Editing a minibinder against dihydroneopterin aldolase

The target, dihydroneopterin aldolase from Nostocales: MLDFGIVSFLPNIIIFSNFTKEYLQETKSQPKVEINAELREMTEDFDFQLENYTIFHHGFTHNININVQYQYVKGIENGQYPDFLKLEQDIKQFLVNYPNETDFWEIINKELAKMLLVKYPQLSSITLKIHVQPDVKVTRPRSSTVTLTRYQQ

The starting design, a minibinder of 71 residues: MSETETVVVLFLDPDSPVVRAEFVVVTDPDDPDIGTLTIRFYRRDGTTLTNRRRGRGPTMEEALRYLPEVQ

A model of the two together, with the target as the first chain:
Amino acid sequence: MLDFGIVSFLPNIIIFSNFTKEYLQETKSQPKVEINAELREMTEDFDFQLENYTIFHHGFTHNININVQYQYVKGIENGQYPDFLKLEQDIKQFLVNYPNETDFWEIINKELAKMLLVKYPQLSSITLKIHVQPDVKVTRPRSSTVTLTRYQQ
Amino acid sequence: MSETETVVVLFLDPDSPVVRAEFVVVTDPDDPDIGTLTIRFYRRDGTTLTNRRRGRGPTMEEALRYLPEVQ
């Protein structure tokens, strides 16, 4: 990035900072239904990706990508937002400790999604995608997508 | 008007599990109180962790509080 400046020289850390303003030239506004505007304002989008993660399963080492998208329950309070570093740690611990070496990735994915909803009651829904890369001899990648939704009364 | 703030951190300690962090806050052009926060960590073991949040109130100061947690 051409506009970066060095902000700090701390021991073993270099920080670069950049600030950019971008003006939209003549944007045509669409008519919007008031209900749509309210829905947009109330919705928060959260996603998390772990890429190039190596794990042993089925007797082999696999390279996988994990994508997690989630929504919060209505009325979530400050302090209840999950830490994505802790989420990653939970996912890694679940996968490393998964007991059944013969389960298909779809089963592992479903059990992982269940565990996350139990551990994080502040989530109203979670969509979890595991993408498994083939080795050099197998050209068909595998992926599993699971969506679990918590129903509230 | 849309504004973008970017901070890149390089971790020089050879024992650090993260070698590079990227923090990006982009404000919505229609509502300056709404933004997208993206945090990306590149790790020495080759994994990349990306977290993205769109909503009300993301700030760079809030995002940078993750720096002590990754070391």
């Amino acid at each position: 990035m051409l506009d970066f400046g060095i902000v700090s020289f701390l021991p073993n850390i270099i920080i670069f900072s950049n600030f950019t303003k971008e003006y939209l030239q003549e944007t045509k506004s669409q008519p919007k239904v008031e209900i749509n505007a309210e829905l947009r304002e109330m919705t928060e989008d959260f996603d998390f990706q772990l890429e190039n993660y190596t794990i042993f399963h089925h007797g082999f080492t696999h390279n996988i990508n994990i994508n997690v998208q989630y929504q919060y329950v209505k009325g979530i309070e400050n302090g209840q937002y999950p830490d994505f570093l802790k989420l990653e740690q939970d996912i890694k611990q679940f996968l490393v400790n998964y007991p059944n070496e013969t389960d298909f990735w779809e089963i592992i994915n479903k059990e992982l999604a269940k565990m996350l909803l139990v551990k994080y009651p502040q989530l109203s829904s979670i969509t979890l995608k595991i993408h498994v890369q083939p080795d050099v001899k197998v050209t068909r990648p595998r992926s599993s997508t699971v969506t679990l939704t918590r129903y509230q009364q | 008007m849309s504004e973008t703030e970017t901070v890149v951190v390089l971790f020089l300690d050879p024992d650090s599990p993260v070698v590079r962090a990227e923090f990006v806050v982009v404000t919505d052009p229609d509502d300056p109180d709404i933004g997208t926060l993206t945090i990306r960590f590149y790790r020495r073991d080759g994994t990349t962790l990306t977290n993205r949040r769109r909503g009300r109130g993301p700030t760079m100061e809030e995002a940078l509080r993750y720096l002590p947690e990754v070391q």

Nothing was measured at the bench; every structure and every effect on binding described here was predicted by a model.

The site comprised two stretches of target strand and a nearby helix. In the starting complex, the binder's first strand paired through backbone hydrogen bonds with the target segment from N12 to E22, and its fourth strand paired with the segment from D45 to N52. Binder residues I39, F41, L49, N51 and Y66 gathered around F84 and L85 of the target helix, while binder R43 formed a salt bridge with target E88. Each variant was made from the best design then available, called the parent sequence, and was compared with it.

1. After Y66F, the binder showed a predicted loss in affinity relative to the parent sequence. Position 66, on the binder's helix, packed against target F84 and L85 as either tyrosine or phenylalanine. The edit removed only a hydroxyl group, which may have suited a location close to the polar target residue D83, but no lost contact accounted for the result. Tyrosine was retained.

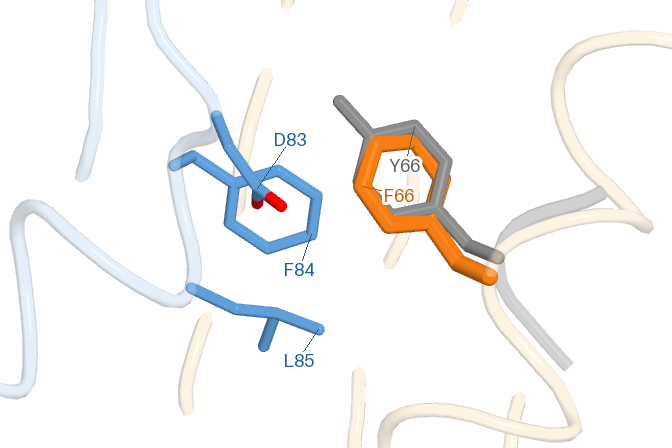
The Y66F edit beside target D83, F84 and L85, with the old side chain in gray, the new one in orange and the target's residues in blue. These views use one predicted model apiece and draw its polar contacts as dashes; a bond that most other predictions lack is treated as absent in the text.

2. The variant combining T4S, L12N and F41W was predicted to lose much of its affinity for the target, and no reliable pose was found for it. In the parent sequence, T4 on the first strand made a backbone hydrogen bond with target T20, L12 in the following loop lay against target N12 and I14, and F41 on the third strand packed against target F84 and L85. A bulky tryptophan might have crowded the helix, but the three effects could not be separated. All three edits were discarded.

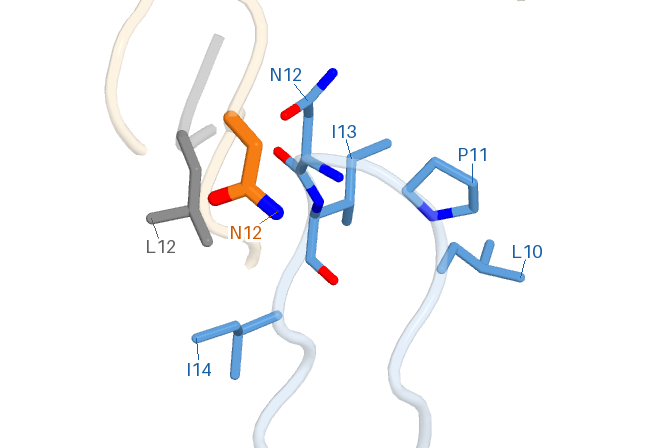
The L12N edit near target N12, I13 and I14, with the variant superimposed on the earlier design's pose.

3. Following P29Y, the binder was expected to bind about as tightly as the parent sequence. The loop proline had rested against target L24, whereas the tyrosine found no lasting partner. The contact with L24 therefore seemed to contribute little, and the edit was not kept.

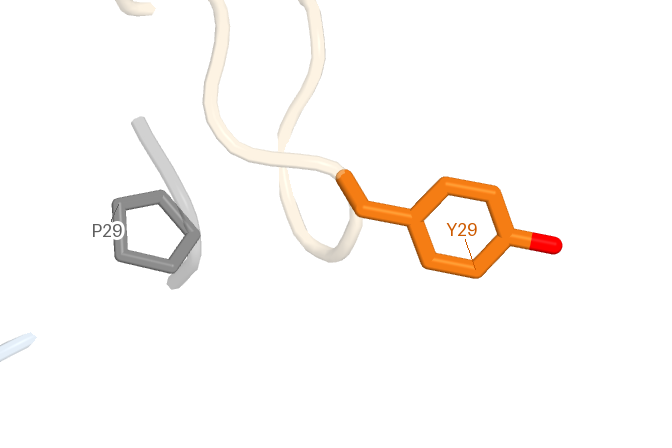
The P29Y edit, with the old binder superimposed on the new pose and no target residue near enough to be drawn.

4. The modeled complex suggested that T6S left binding essentially unchanged. Serine preserved the first strand's backbone hydrogen bond with target N18 but, lacking threonine's methyl group, no longer packed against target F4. Binder V8 lost touch with F4 as well, so this aromatic contact appeared dispensable. The parent sequence stayed as it was.

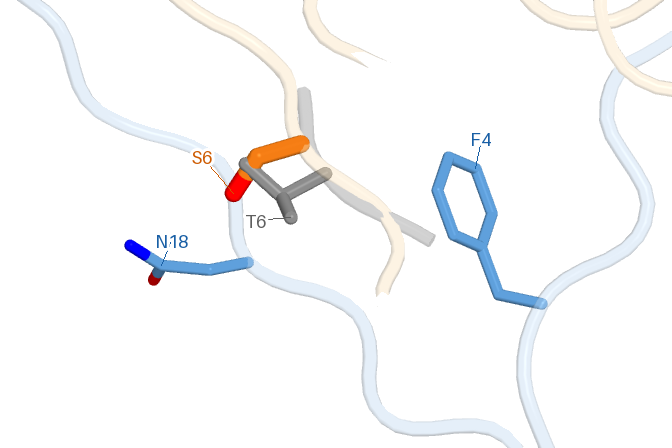
The T6S edit beside target F4 and N18.

5. After S2D, T6S and R53F together, the binder showed a large predicted loss in affinity and could not be placed on the target with confidence. Binder S2 had been hydrogen-bonded through its backbone to target E22, and R53, on the fourth strand, had packed against target F46. Since T6S alone was tolerated, suspicion fell on the other edits or on the combination. Aspartate brought a negative charge near E22, and phenylalanine removed a positive one near target E44 and D45; either could have been costly. None was carried forward.

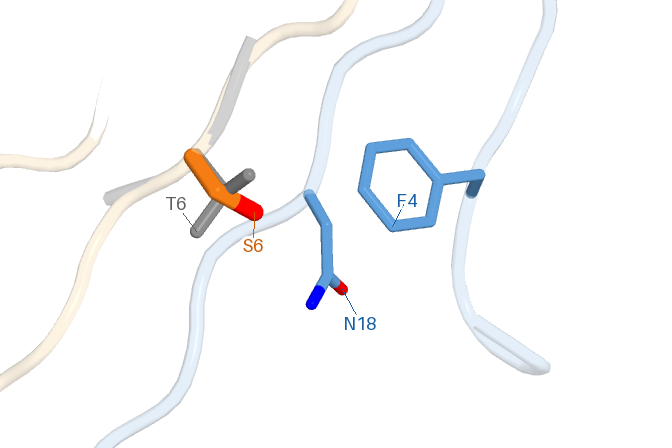
The T6S edit beside target F4 and N18, with the variant overlaid on the earlier design's pose.

6. The L10F variant was predicted to gain affinity for the target. Like the leucine it replaced on the first strand, phenylalanine made a backbone hydrogen bond with target I14 and packed against target F16. The partners were the same, so the gain plausibly came from a broader, aromatic surface meeting the F16 ring. Binder F11 also touched target I13, but it had done so in variants 1, 3 and 4 without evident benefit. L10F entered the parent sequence.

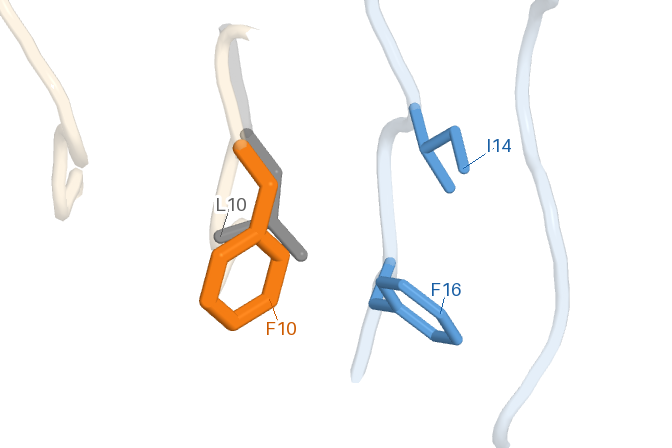
The L10F edit beside target I14 and F16.

7. Following L12E, the binder was expected to bind the target less tightly. Glutamate kept the loop's backbone hydrogen bond with target N12 and its contact with target I14, but no longer packed against N12. Farther along the strand, binder E3 lost its contact with target F19. These small shifts did not clearly explain the outcome, although this particular side chain may have fitted poorly beside I14. Leucine was retained.

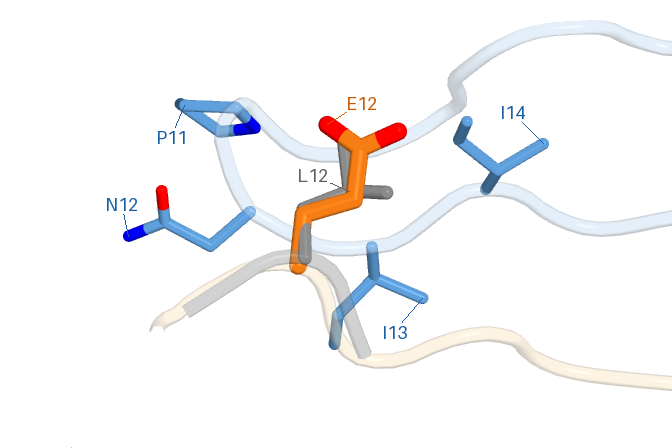
The L12E edit beside target P11, N12, I13 and I14.

8. The modeled complex suggested that N51F tightened binding to the target. On the binder's fourth strand, asparagine had packed only against target F84, whereas phenylalanine also reached target F46 and F48. A small polar side chain had thus given way to a ring within an aromatic cluster, and the burial of more nonpolar surface was the likely source of the gain. N51F joined L10F in the parent sequence.

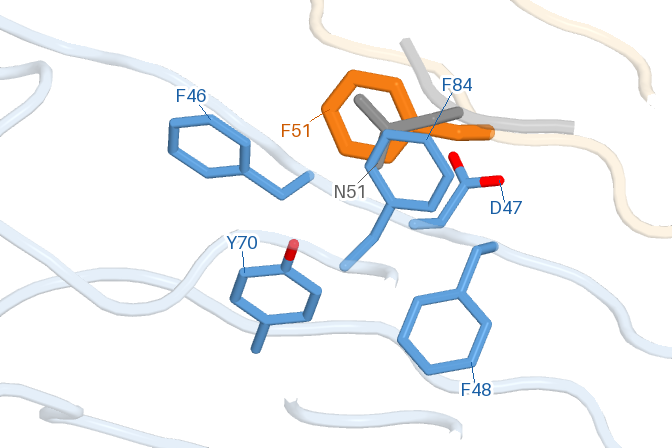
The N51F edit among target F46, D47, F48, Y70 and F84.

9. After D33E, the binder's predicted affinity was on a par with that of the parent sequence. The loop aspartate had no stable contact with the target, and the longer glutamate only grazed target M42. Little would be expected from an edit that conserved charge at the margin of the interface, and it was not adopted.

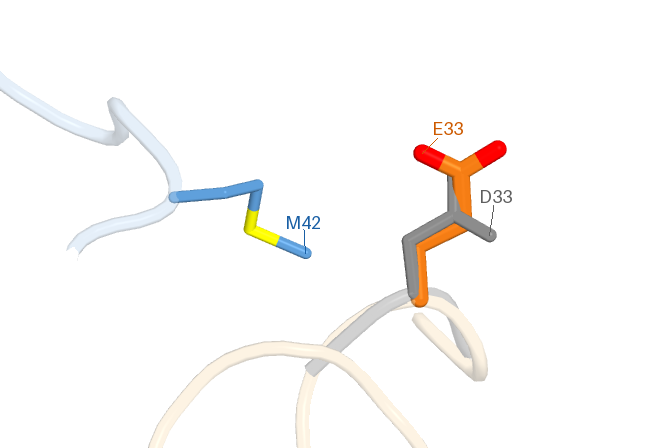
The D33E edit near target M42, with the old binder overlaid on the new pose.

10. The E3N variant was predicted to keep roughly the affinity of the parent sequence. Near the start of the first strand, glutamate had only brushed target K21, and asparagine made no persistent contact. Removing the negative charge had no apparent cost, which argued against an important ion pair with the lysine. The edit was set aside.

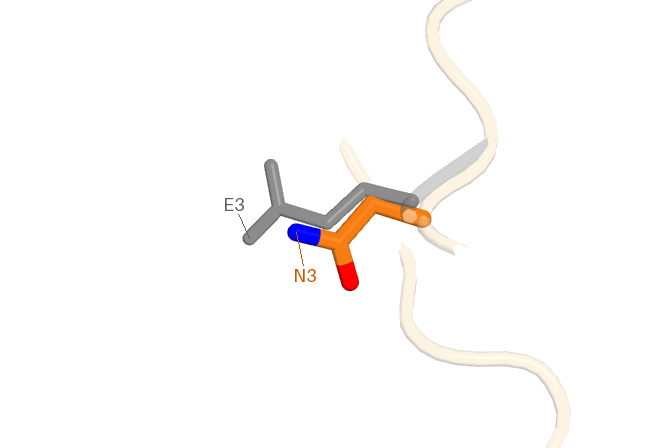
The E3N edit, with the old binder placed on the new pose and no target residue close enough to appear.

11. Following E5Y, F51R and R52Y, the binder was expected to bind far less tightly, and its position on the target became uncertain. Binder E5 had made only glancing contact with target N18 and F19, but F51 had occupied the aromatic cluster and R52 had formed a salt bridge with target D47. The variant thus put a charge at a nonpolar position and removed one that faced an acid. Both changes were plausible causes, though neither was tested alone. The parent sequence was retained.

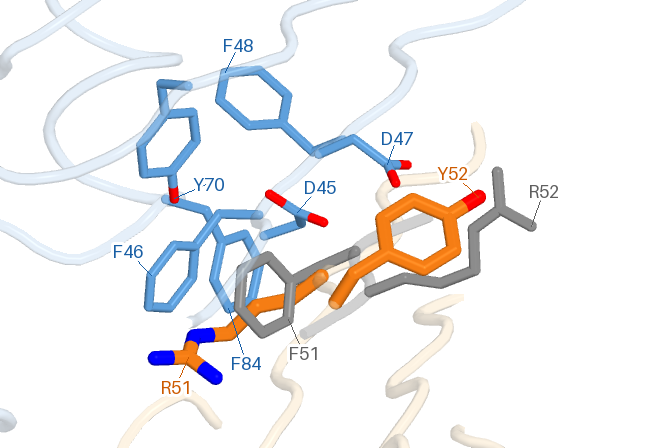
The F51R and R52Y edits near target F46, D47, F48 and F84, with the variant superimposed on the earlier design's pose.

12. The modeled complex suggested that T48I made no appreciable difference to binding. This fourth-strand position met target E51 through a backbone hydrogen bond, which persisted after the edit. Threonine and isoleucine are both beta-branched and well suited to strands, which probably made them interchangeable here. The edit was not kept.

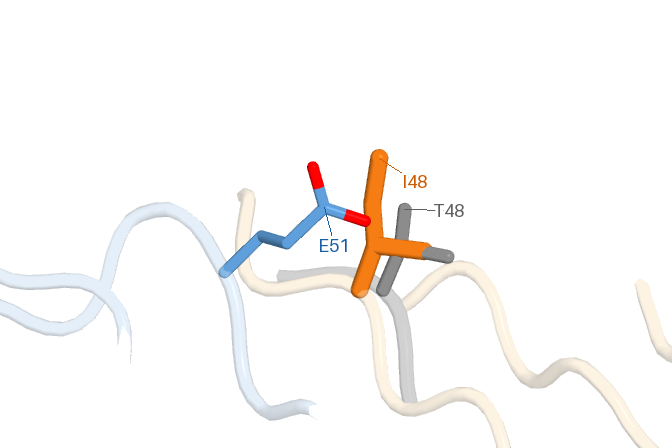
The T48I edit beside target E51.

13. After V9I, D13N and E69R, the binder showed a predicted gain in affinity over the parent sequence. On the first strand, isoleucine packed against target I15, which the shorter valine had scarcely reached. In the adjoining loop, asparagine settled against target N12, where aspartate had made only slight contact. On the binder's helix, E69 had lacked a steady partner, whereas arginine formed a salt bridge with target D83 and packed against target L85. Each change made chemical sense, but the gain could be assigned only to the set, and all three entered the parent sequence.

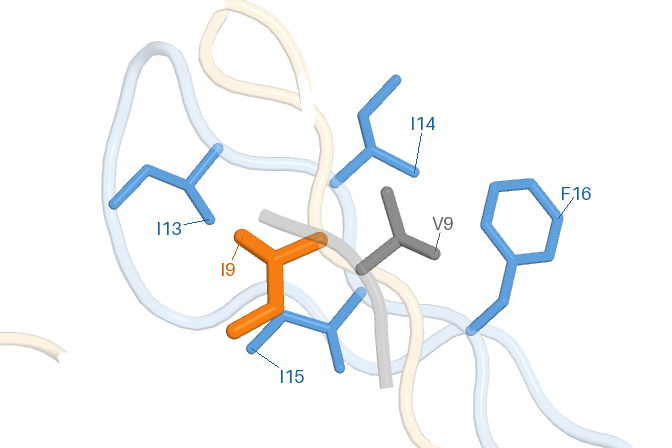
The V9I edit beside target I13, I14, I15 and F16.

14. The T47L variant was predicted to lose affinity for the target. Threonine, on the fourth strand, had packed against target L50 and Y53, and leucine kept only the contact with Y53. Nearby, binder L49 lost its contact with target E88. The larger side chain, branched farther from the backbone, may have disturbed the local fit despite being more hydrophobic. Threonine was retained.

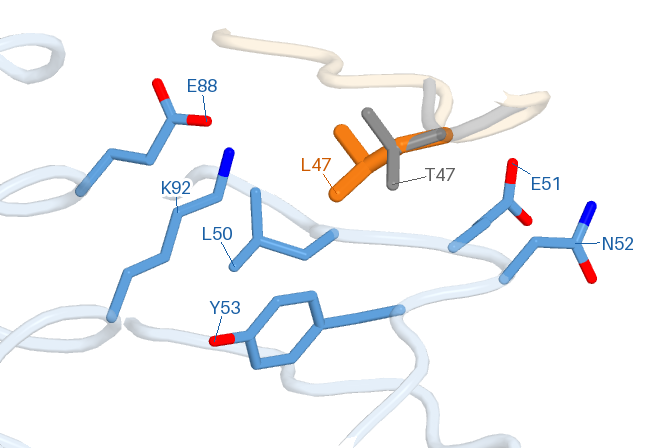
The T47L edit near target L50, Y53, E88 and K92.

15. Following E3D, R43K and R53K, the binder was expected to bind the target less tightly. Aspartate at position 3 still touched target F19 but not K21. The lysines at positions 43 and 53 preserved the salt bridges with target E88 and E44, respectively, although K53 no longer packed against E44, and binder T47 lost contact with target Y53. Every charge was conserved, so side-chain reach and shape probably mattered, but no single edit could be blamed. None was adopted.

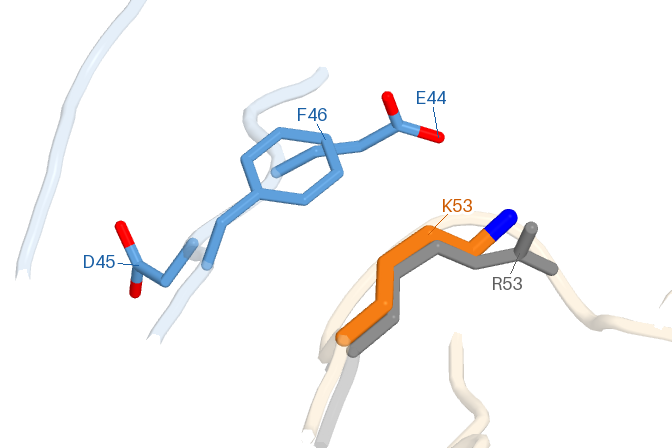
The R53K edit beside target E44, D45 and F46.

16. The modeled complex suggested that L12D left binding about as it was. Aspartate only skimmed target N12 and I14, and the loop's backbone hydrogen bond with N12 was lost. This result showed that neither negative charge nor the loss of leucine's packing was a sufficient explanation for variant 7, and the contacts left the difference between the two acids unresolved. The edit was not kept.

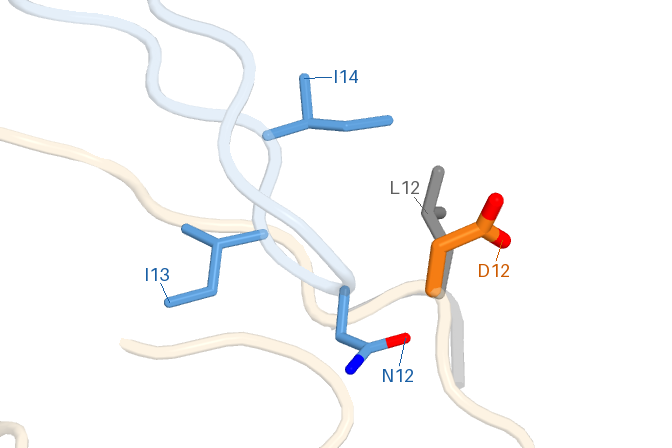
The L12D edit beside target N12, I13 and I14.

The best design was variant 13, which carried V9I, L10F, D13N, N51F and E69R. It was predicted to bind far more tightly than the starting design, and its interface was modeled with confidence.

Its sequence was: MSETETVVIFFLNPDSPVVRAEFVVVTDPDDPDIGTLTIRFYRRDGTTLTFRRRGRGPTMEEALRYLPRVQ

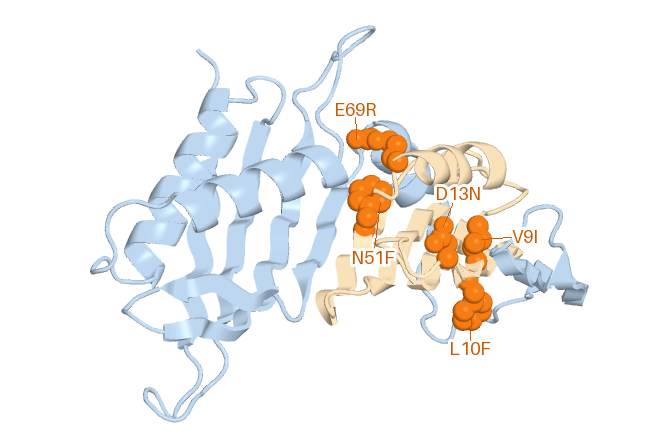
The final complex, with the target in pale blue, the binder in pale orange and the side chains that differ from the starting design as orange spheres.

Taken together, the predictions favored a binder that paired its backbone with both target strands and set aromatic side chains against the target's phenylalanines. The clearest preferences were for phenylalanine at binder position 10, against target F16, and at position 51, among target F46, F48 and F84. Binder I39, F41, L49 and Y66 completed the packing around F84, with tyrosine preferred to phenylalanine at position 66. Threonine was preferred to leucine at position 47, beside target L50 and Y53.

Around this nonpolar core, the favored design presented arginines to the target's acids: binder R43 to E88, R52 to D47, R53 and R56 to E44, and R69 to D83. R69 was supported only as part of a set with I9 and N13, which lay against target I15 and N12. Binder positions 3, 6, 29, 33 and 48 each tolerated a single edit without predicted benefit, and position 12 accepted aspartate but not glutamate. Although the evidence came from combined edits, the predictions argued against placing a charge in the aromatic cluster, enlarging binder F41, or replacing the interface arginines, even with lysine.